# Editing a minibinder against a DUF6894 protein

The target is a DUF6894 domain-containing protein from Sphingomonadaceae, possibly just one domain of it.

Target sequence: MTRYHLNLFNDTDILDEEGQDFPNIAAAVAEAVRSARDIIAEHVLTGRTIHLQHRMEVTDPEGRLLSTVRFGDVVRFEQ

Starting minibinder, 68 residues: MRLTKSEMVELMEEIVEEAEKDGGVSEEDLDELKELLELVQEAMRKKRKRMTYLIFDMFNRLINRILN

The site spans the target's strands around L6 to L15, nearby loops, and a helical face from E31 to H43. The binder meets it mainly with a short strand and its first and third helices.

All structures and binding effects here are computed, not measured. Each variant edits the reference, the best binder so far, and is compared with it.

## Variant 1

What is the net effect of T to S at position 4, M to L at 51 and D to S at 57?

Prediction: Essentially none.

In the binder's strand, S4 adds a hydrogen bond to target E17. In the third helix, S57 keeps its hydrogen bond to target H43 and removes a negative charge near E42, but stops packing against H43. Position 51 makes no lasting contact either way. The reference stays.

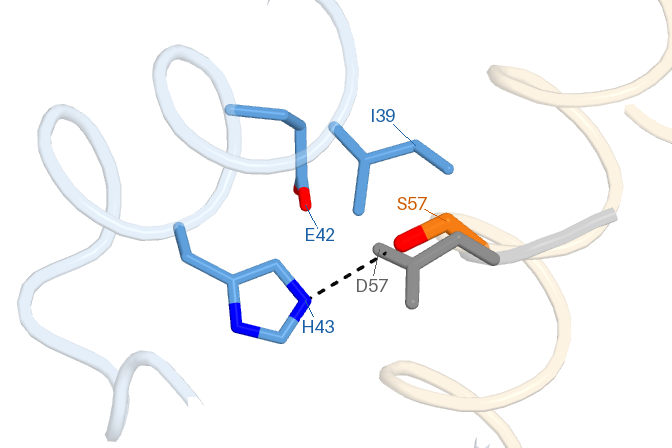
D to S at 57 beside target I39, E42 and H43, with the old side chain gray, the new one orange and target residues blue. In every panel, a dashed line is a polar contact in that particular model; the text follows the consensus of the predictions, so the two can differ.

## Variant 2

Do L to I at position 54, F to Q at 56 and D to T at 57 make a tighter or a looser binder?

Prediction: Much looser.

I54 still lies against target D38 and E42, and Q56 against I14, but T57 loses target I39 and the hydrogen bond to H43. Polar glutamine probably covers I14 less well than phenylalanine, and beta-branched isoleucine and threonine may strain the third helix. None is kept.

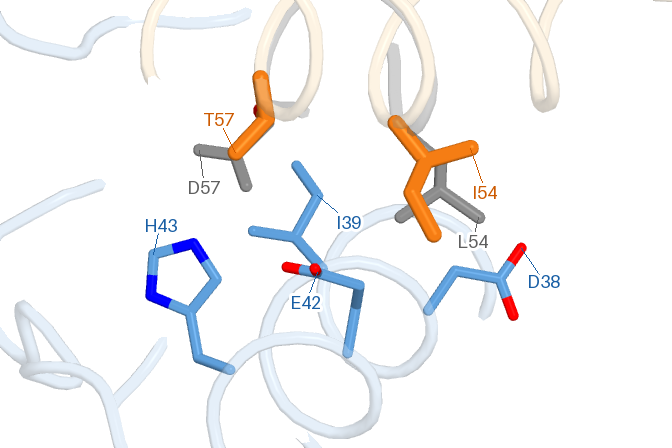
D to T at 57 and L to I at 54, with target D38, I39, E42 and H43.

## Variant 3

Claim: L to Y at position 3 improves binding. Agree or disagree?

Prediction: Agree, it binds better.

L3 pairs with the target's strand through backbone hydrogen bonds to D13 and L15. Tyrosine preserves these and adds side-chain contact with target T12, so the ring likely helps by covering more surface. This becomes the reference.

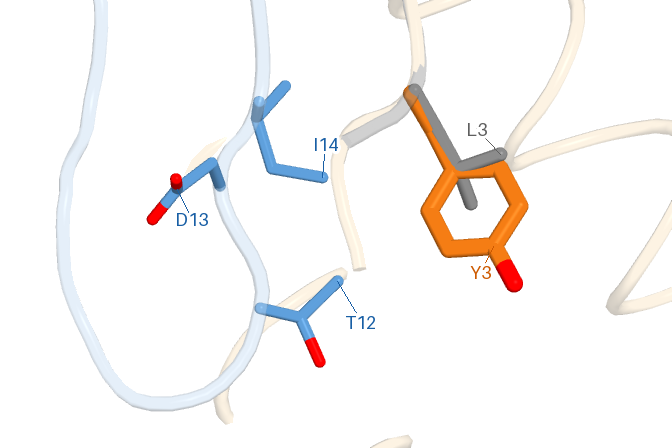
L to Y at 3, with target T12, D13 and I14.

## Variant 4

Should we worry about M to S at position 1, M to F at 44 and R to G at 61?

Prediction: No, binding seems unchanged.

S1 loses a backbone hydrogen bond to target D13, and G61 gives up packing against target H43 and R48. Position 44, in the second helix, stays off the interface. The lost contacts may be dispensable, or offset by binder K5 gaining a salt bridge to target D16. The reference stays.

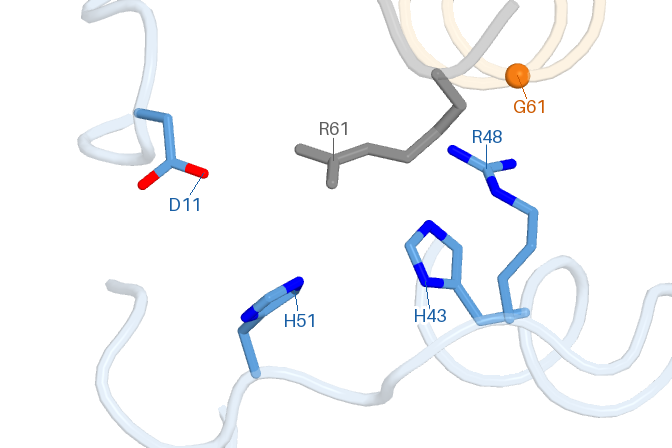
R to G at 61, with target H43 and R48.

## Variant 5

Are R to M at position 2, K to N at 47 and Y to M at 53 an improvement or a regression?

Prediction: A large regression.

Positions 2 and 47 lose salt bridges to target D13 and E18. Y53 rests against target L6, L8 and M56 and hydrogen-bonds to the L6 backbone. Methionine cannot make that bond and shifts toward I14 and D16. Strand pairing also weakens, so the blame could be shared. The edits are dropped.

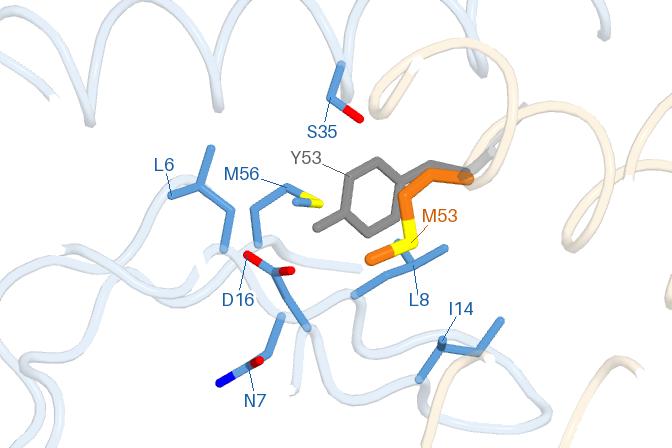
Y to M at 53, with target L6, L8, I14, D16 and M56.

## Variant 6

Up, down or flat: how does K to R at position 5 affect binding?

Prediction: Flat.

This first-helix residue keeps its backbone bond to target L15 and gains a salt bridge to D16. However, binder positions 5 and 6 lose hydrogen bonds to target E17, which may cancel the benefit. The reference stays.

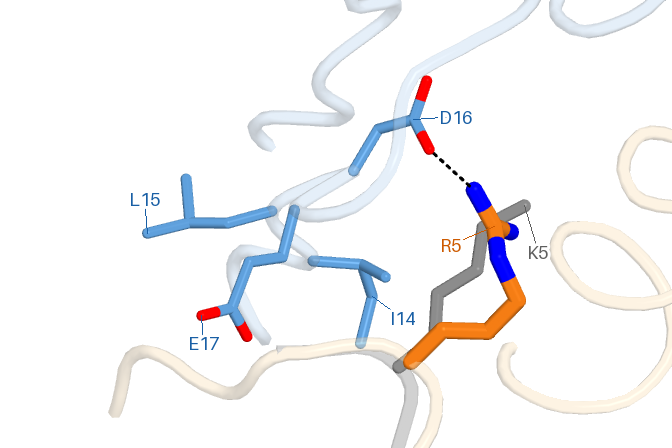
K to R at 5, with target L15, D16 and E17.

## Variant 7

What is the net effect of K to E at position 5, K to S at 49 and N to Q at 60?

Prediction: A large loss in binding.

E5 puts a negative charge beside target D16, a plausible source of repulsion. In the third helix, S49 loses the salt bridge to target E18 and a hydrogen bond to the G19 backbone, while Q60 only grazes the target. None carries forward.

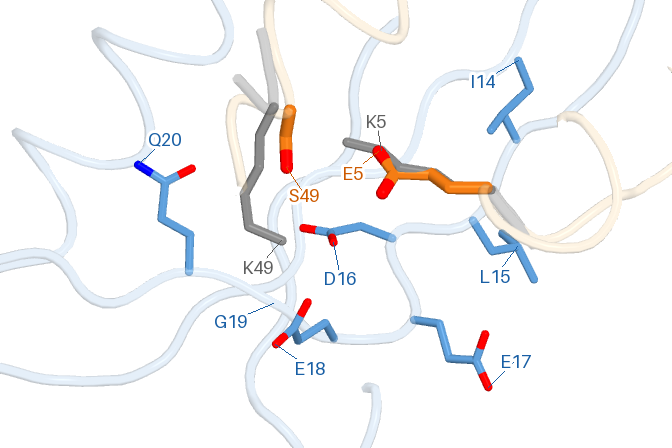
K to E at 5 and K to S at 49, with target D16, E18 and G19.

## Variant 8

With K to R at position 5, K to G at 49 and I to A at 66, is binding tighter or looser?

Prediction: Tighter.

R5 packs and forms a salt bridge with target D16. G49 abandons lysine's contacts, and position 66 has no lasting ones. Elsewhere, binder Y53 picks up target I14 and binder D57 pairs with target R48. R5 alone is neutral, so the gain apparently needs at least one other edit. Losing K49 is tolerable here, which casts suspicion on E5 in variant 7. All three edits enter the reference.

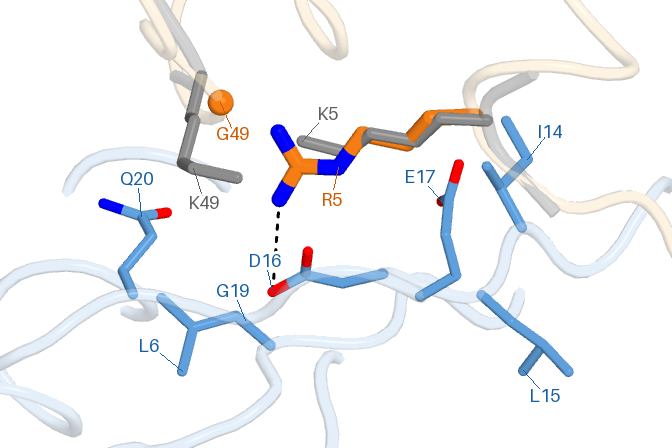
K to R at 5 and K to G at 49, with target D16, G19 and Q20.

## Variant 9

Claim: T to D at position 4, Y to H at 53 and L to Q at 54 improve binding. Agree or disagree?

Prediction: Disagree; it binds far worse.

The variant has no reliable bound arrangement, so its contacts are unknown. D4 may repel target E17, while H53 and Q54 make the third helix's contact face more polar, probably a poor match for target L8 and I14. The reference stays.

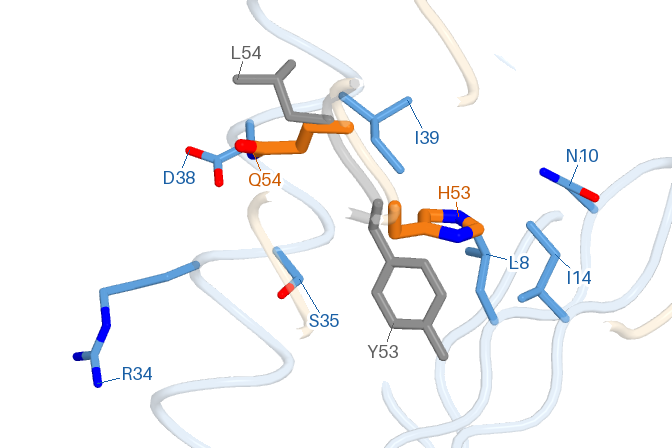
Y to H at 53 and L to Q at 54, laid onto the reference's pose, with target L8, I14 and D38.

## Variant 10

Is there reason to worry about M to Y at position 8, N to Q at 60 and R to G at 61?

Prediction: No, they should enhance binding.

In the first helix, Y8 keeps methionine's contact with target I14 and also reaches T12. Q60 brushes the same patch. G61 sacrifices packing but removes a positive charge near target R48. Broader coverage and less repulsion could both help, though neither is tested alone. This is the new reference.

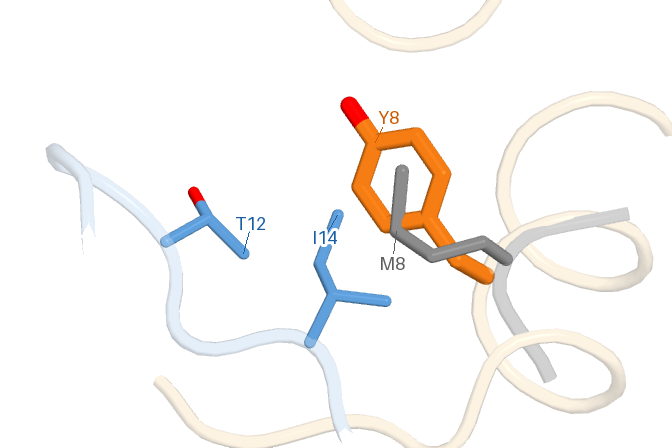
M to Y at 8, with target T12 and I14.

## Variant 11

Do R to E at position 50, Y to R at 53 and L to Y at 54 bring improvement or regression?

Prediction: A severe regression.

No dependable complex emerges. In the reference, R50 lies along the target's helix and forms a salt bridge with D38, which glutamate would likely repel. R53 would also bring charge to a hydrophobic patch. The edits are discarded.

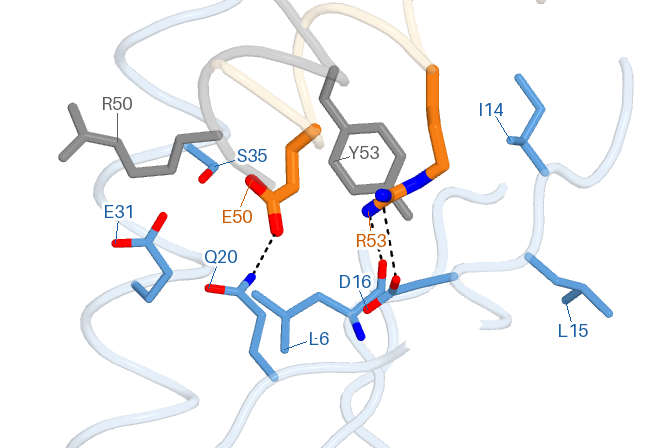
Y to R at 53 and R to E at 50, with target L6, I14, E31 and S35.

## Variant 12

Does R to V at position 2 send binding up, down or leave it flat?

Prediction: Flat.

Valine, well suited to strands, still packs against target D13 and L15 but forms no salt bridge. That charge pair thus looks optional, and is unlikely to explain variant 5 alone. The reference keeps R2.

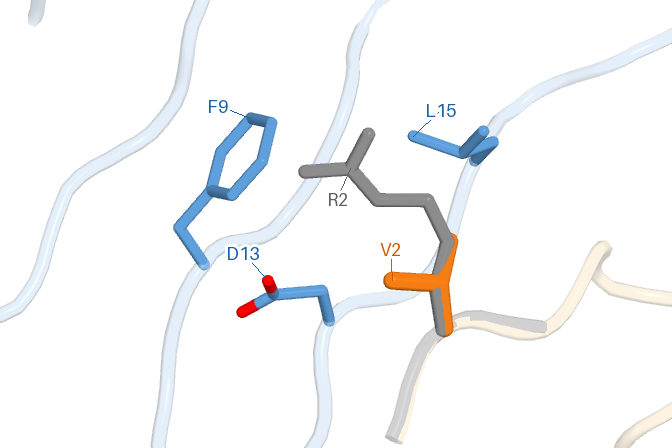
R to V at 2, with target F9, D13 and L15.

## Variant 13

What is the net effect of M to Y at position 58?

Prediction: A large loss in binding.

Both residues sit against target E42. Elsewhere, binder D57 moves near that acid, binder Y53 stops packing with target L6, and binder M1 loses its backbone bond. The ring may nudge the third helix, though the local contacts do not explain so large a drop. M58 stays.

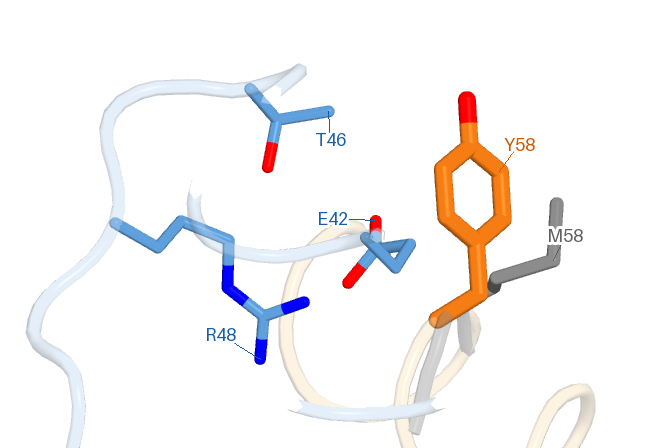
M to Y at 58, with target E42, T46 and R48.

## Variant 14

Do R to K at position 5, R to I at 50 and L to F at 54 tighten or loosen binding?

Prediction: They loosen it greatly.

K5 retains the salt bridge to target D16, making it an unlikely culprit. I50 reaches target L6 but loses R34 and the salt bridge to D38. F54 keeps leucine's partners. The missing charge pair or the bulkier ring could be responsible. The reference stays.

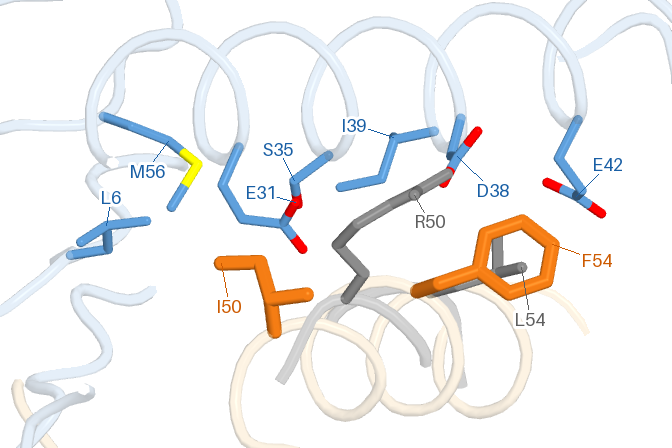
R to I at 50 and L to F at 54, with target L6, E31, D38 and E42.

## Variant 15

Claim: Y to W at position 3, T to Y at 4 and K to E at 47 improve binding. Agree or disagree?

Prediction: Disagree; it binds much worse.

W3 keeps tyrosine's contacts and Y4 adds packing with target L15. In the binder's loop, E47 replaces a salt bridge to target E18 with like charges. That repulsion may matter, as may the bulkier strand, where M1 loses its backbone bond. None is kept.

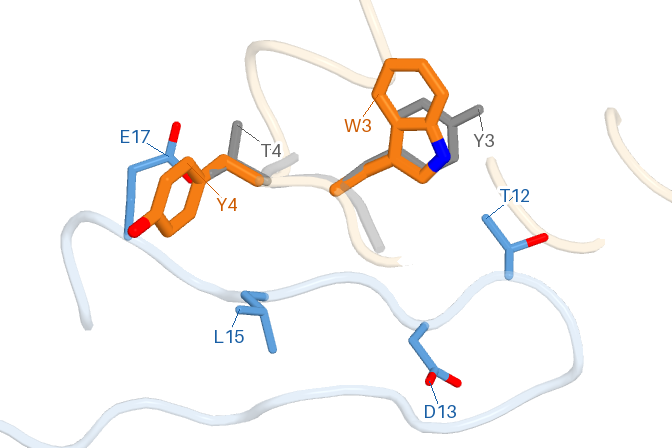
Y to W at 3 and T to Y at 4, with target T12, L15 and E17.

## Variant 16

Should R to D at position 50, L to Y at 54 and D to L at 57 worry us?

Prediction: Yes, binding worsens sharply.

The binder finds no convincing placement. D50 would presumably clash in charge with target D38, and leucine cannot reproduce D57's polar bonds to target H43 and R48. The reference stays.

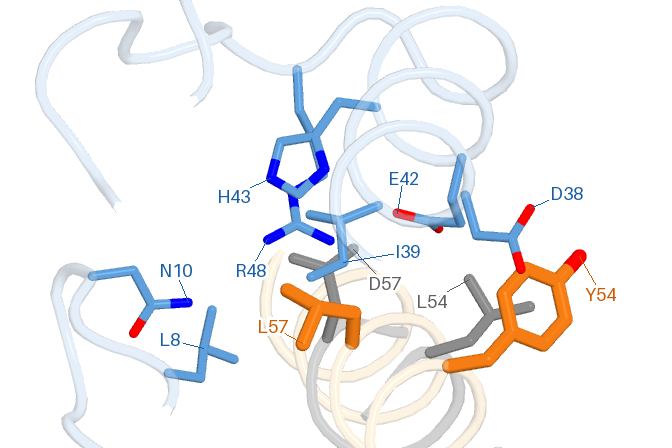
D to L at 57 and L to Y at 54, with target D38, E42, H43 and R48.

## Variant 17

Are R to Q at position 50, Y to K at 53 and L to I at 54 an improvement or a regression?

Prediction: A large regression.

Again the bound structure is uncertain. Neutral Q50 cannot form the salt bridge to target D38, and K53 swaps a ring for a charge beside target L6, L8 and M56, probably a costly trade. The edits are dropped.

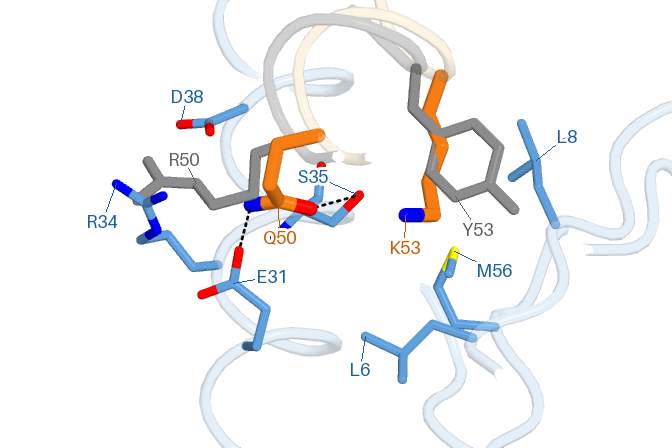
Y to K at 53 and R to Q at 50, with target L6, L8, D38 and M56.

## The final design

Variant 10 is best overall, with a confidently modelled interface and far better predicted binding than the start. It carries Y3, R5, Y8, G49, Q60, G61 and A66.

Final sequence: MRYTRSEYVELMEEIVEEAEKDGGVSEEDLDELKELLELVQEAMRKKRGRMTYLIFDMFQGLINRALN

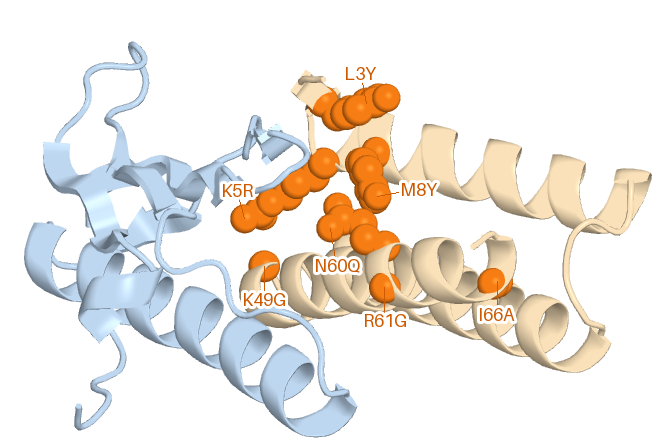
The final complex, with the target pale blue, the binder pale orange and changed side chains as orange spheres.

## What this target wants

The predictions favor a binder strand paired with target D13 and L15, with tyrosine at binder position 3 covering target T12. Tyrosine at 8 appears to suit the same patch, while position 2 accepts arginine or valine. Positive residues at 5 and 47 complement target D16 and E18.

On the third helix, they favor R50 for target D38, Y53 for the hydrophobic patch and its backbone bonds, L54 against D38 and E42, and F56 over I14. Every variant changing 50, 53 or 54 is predicted to bind far worse, although always with several edits at once. Position 57 seems to suit a small residue that hydrogen-bonds to target H43, while the side chains at 49 and 61 look expendable.

The predictions argue against acids at binder positions 5, 47 and 50, charged replacements for Y53, and tyrosine in place of M58.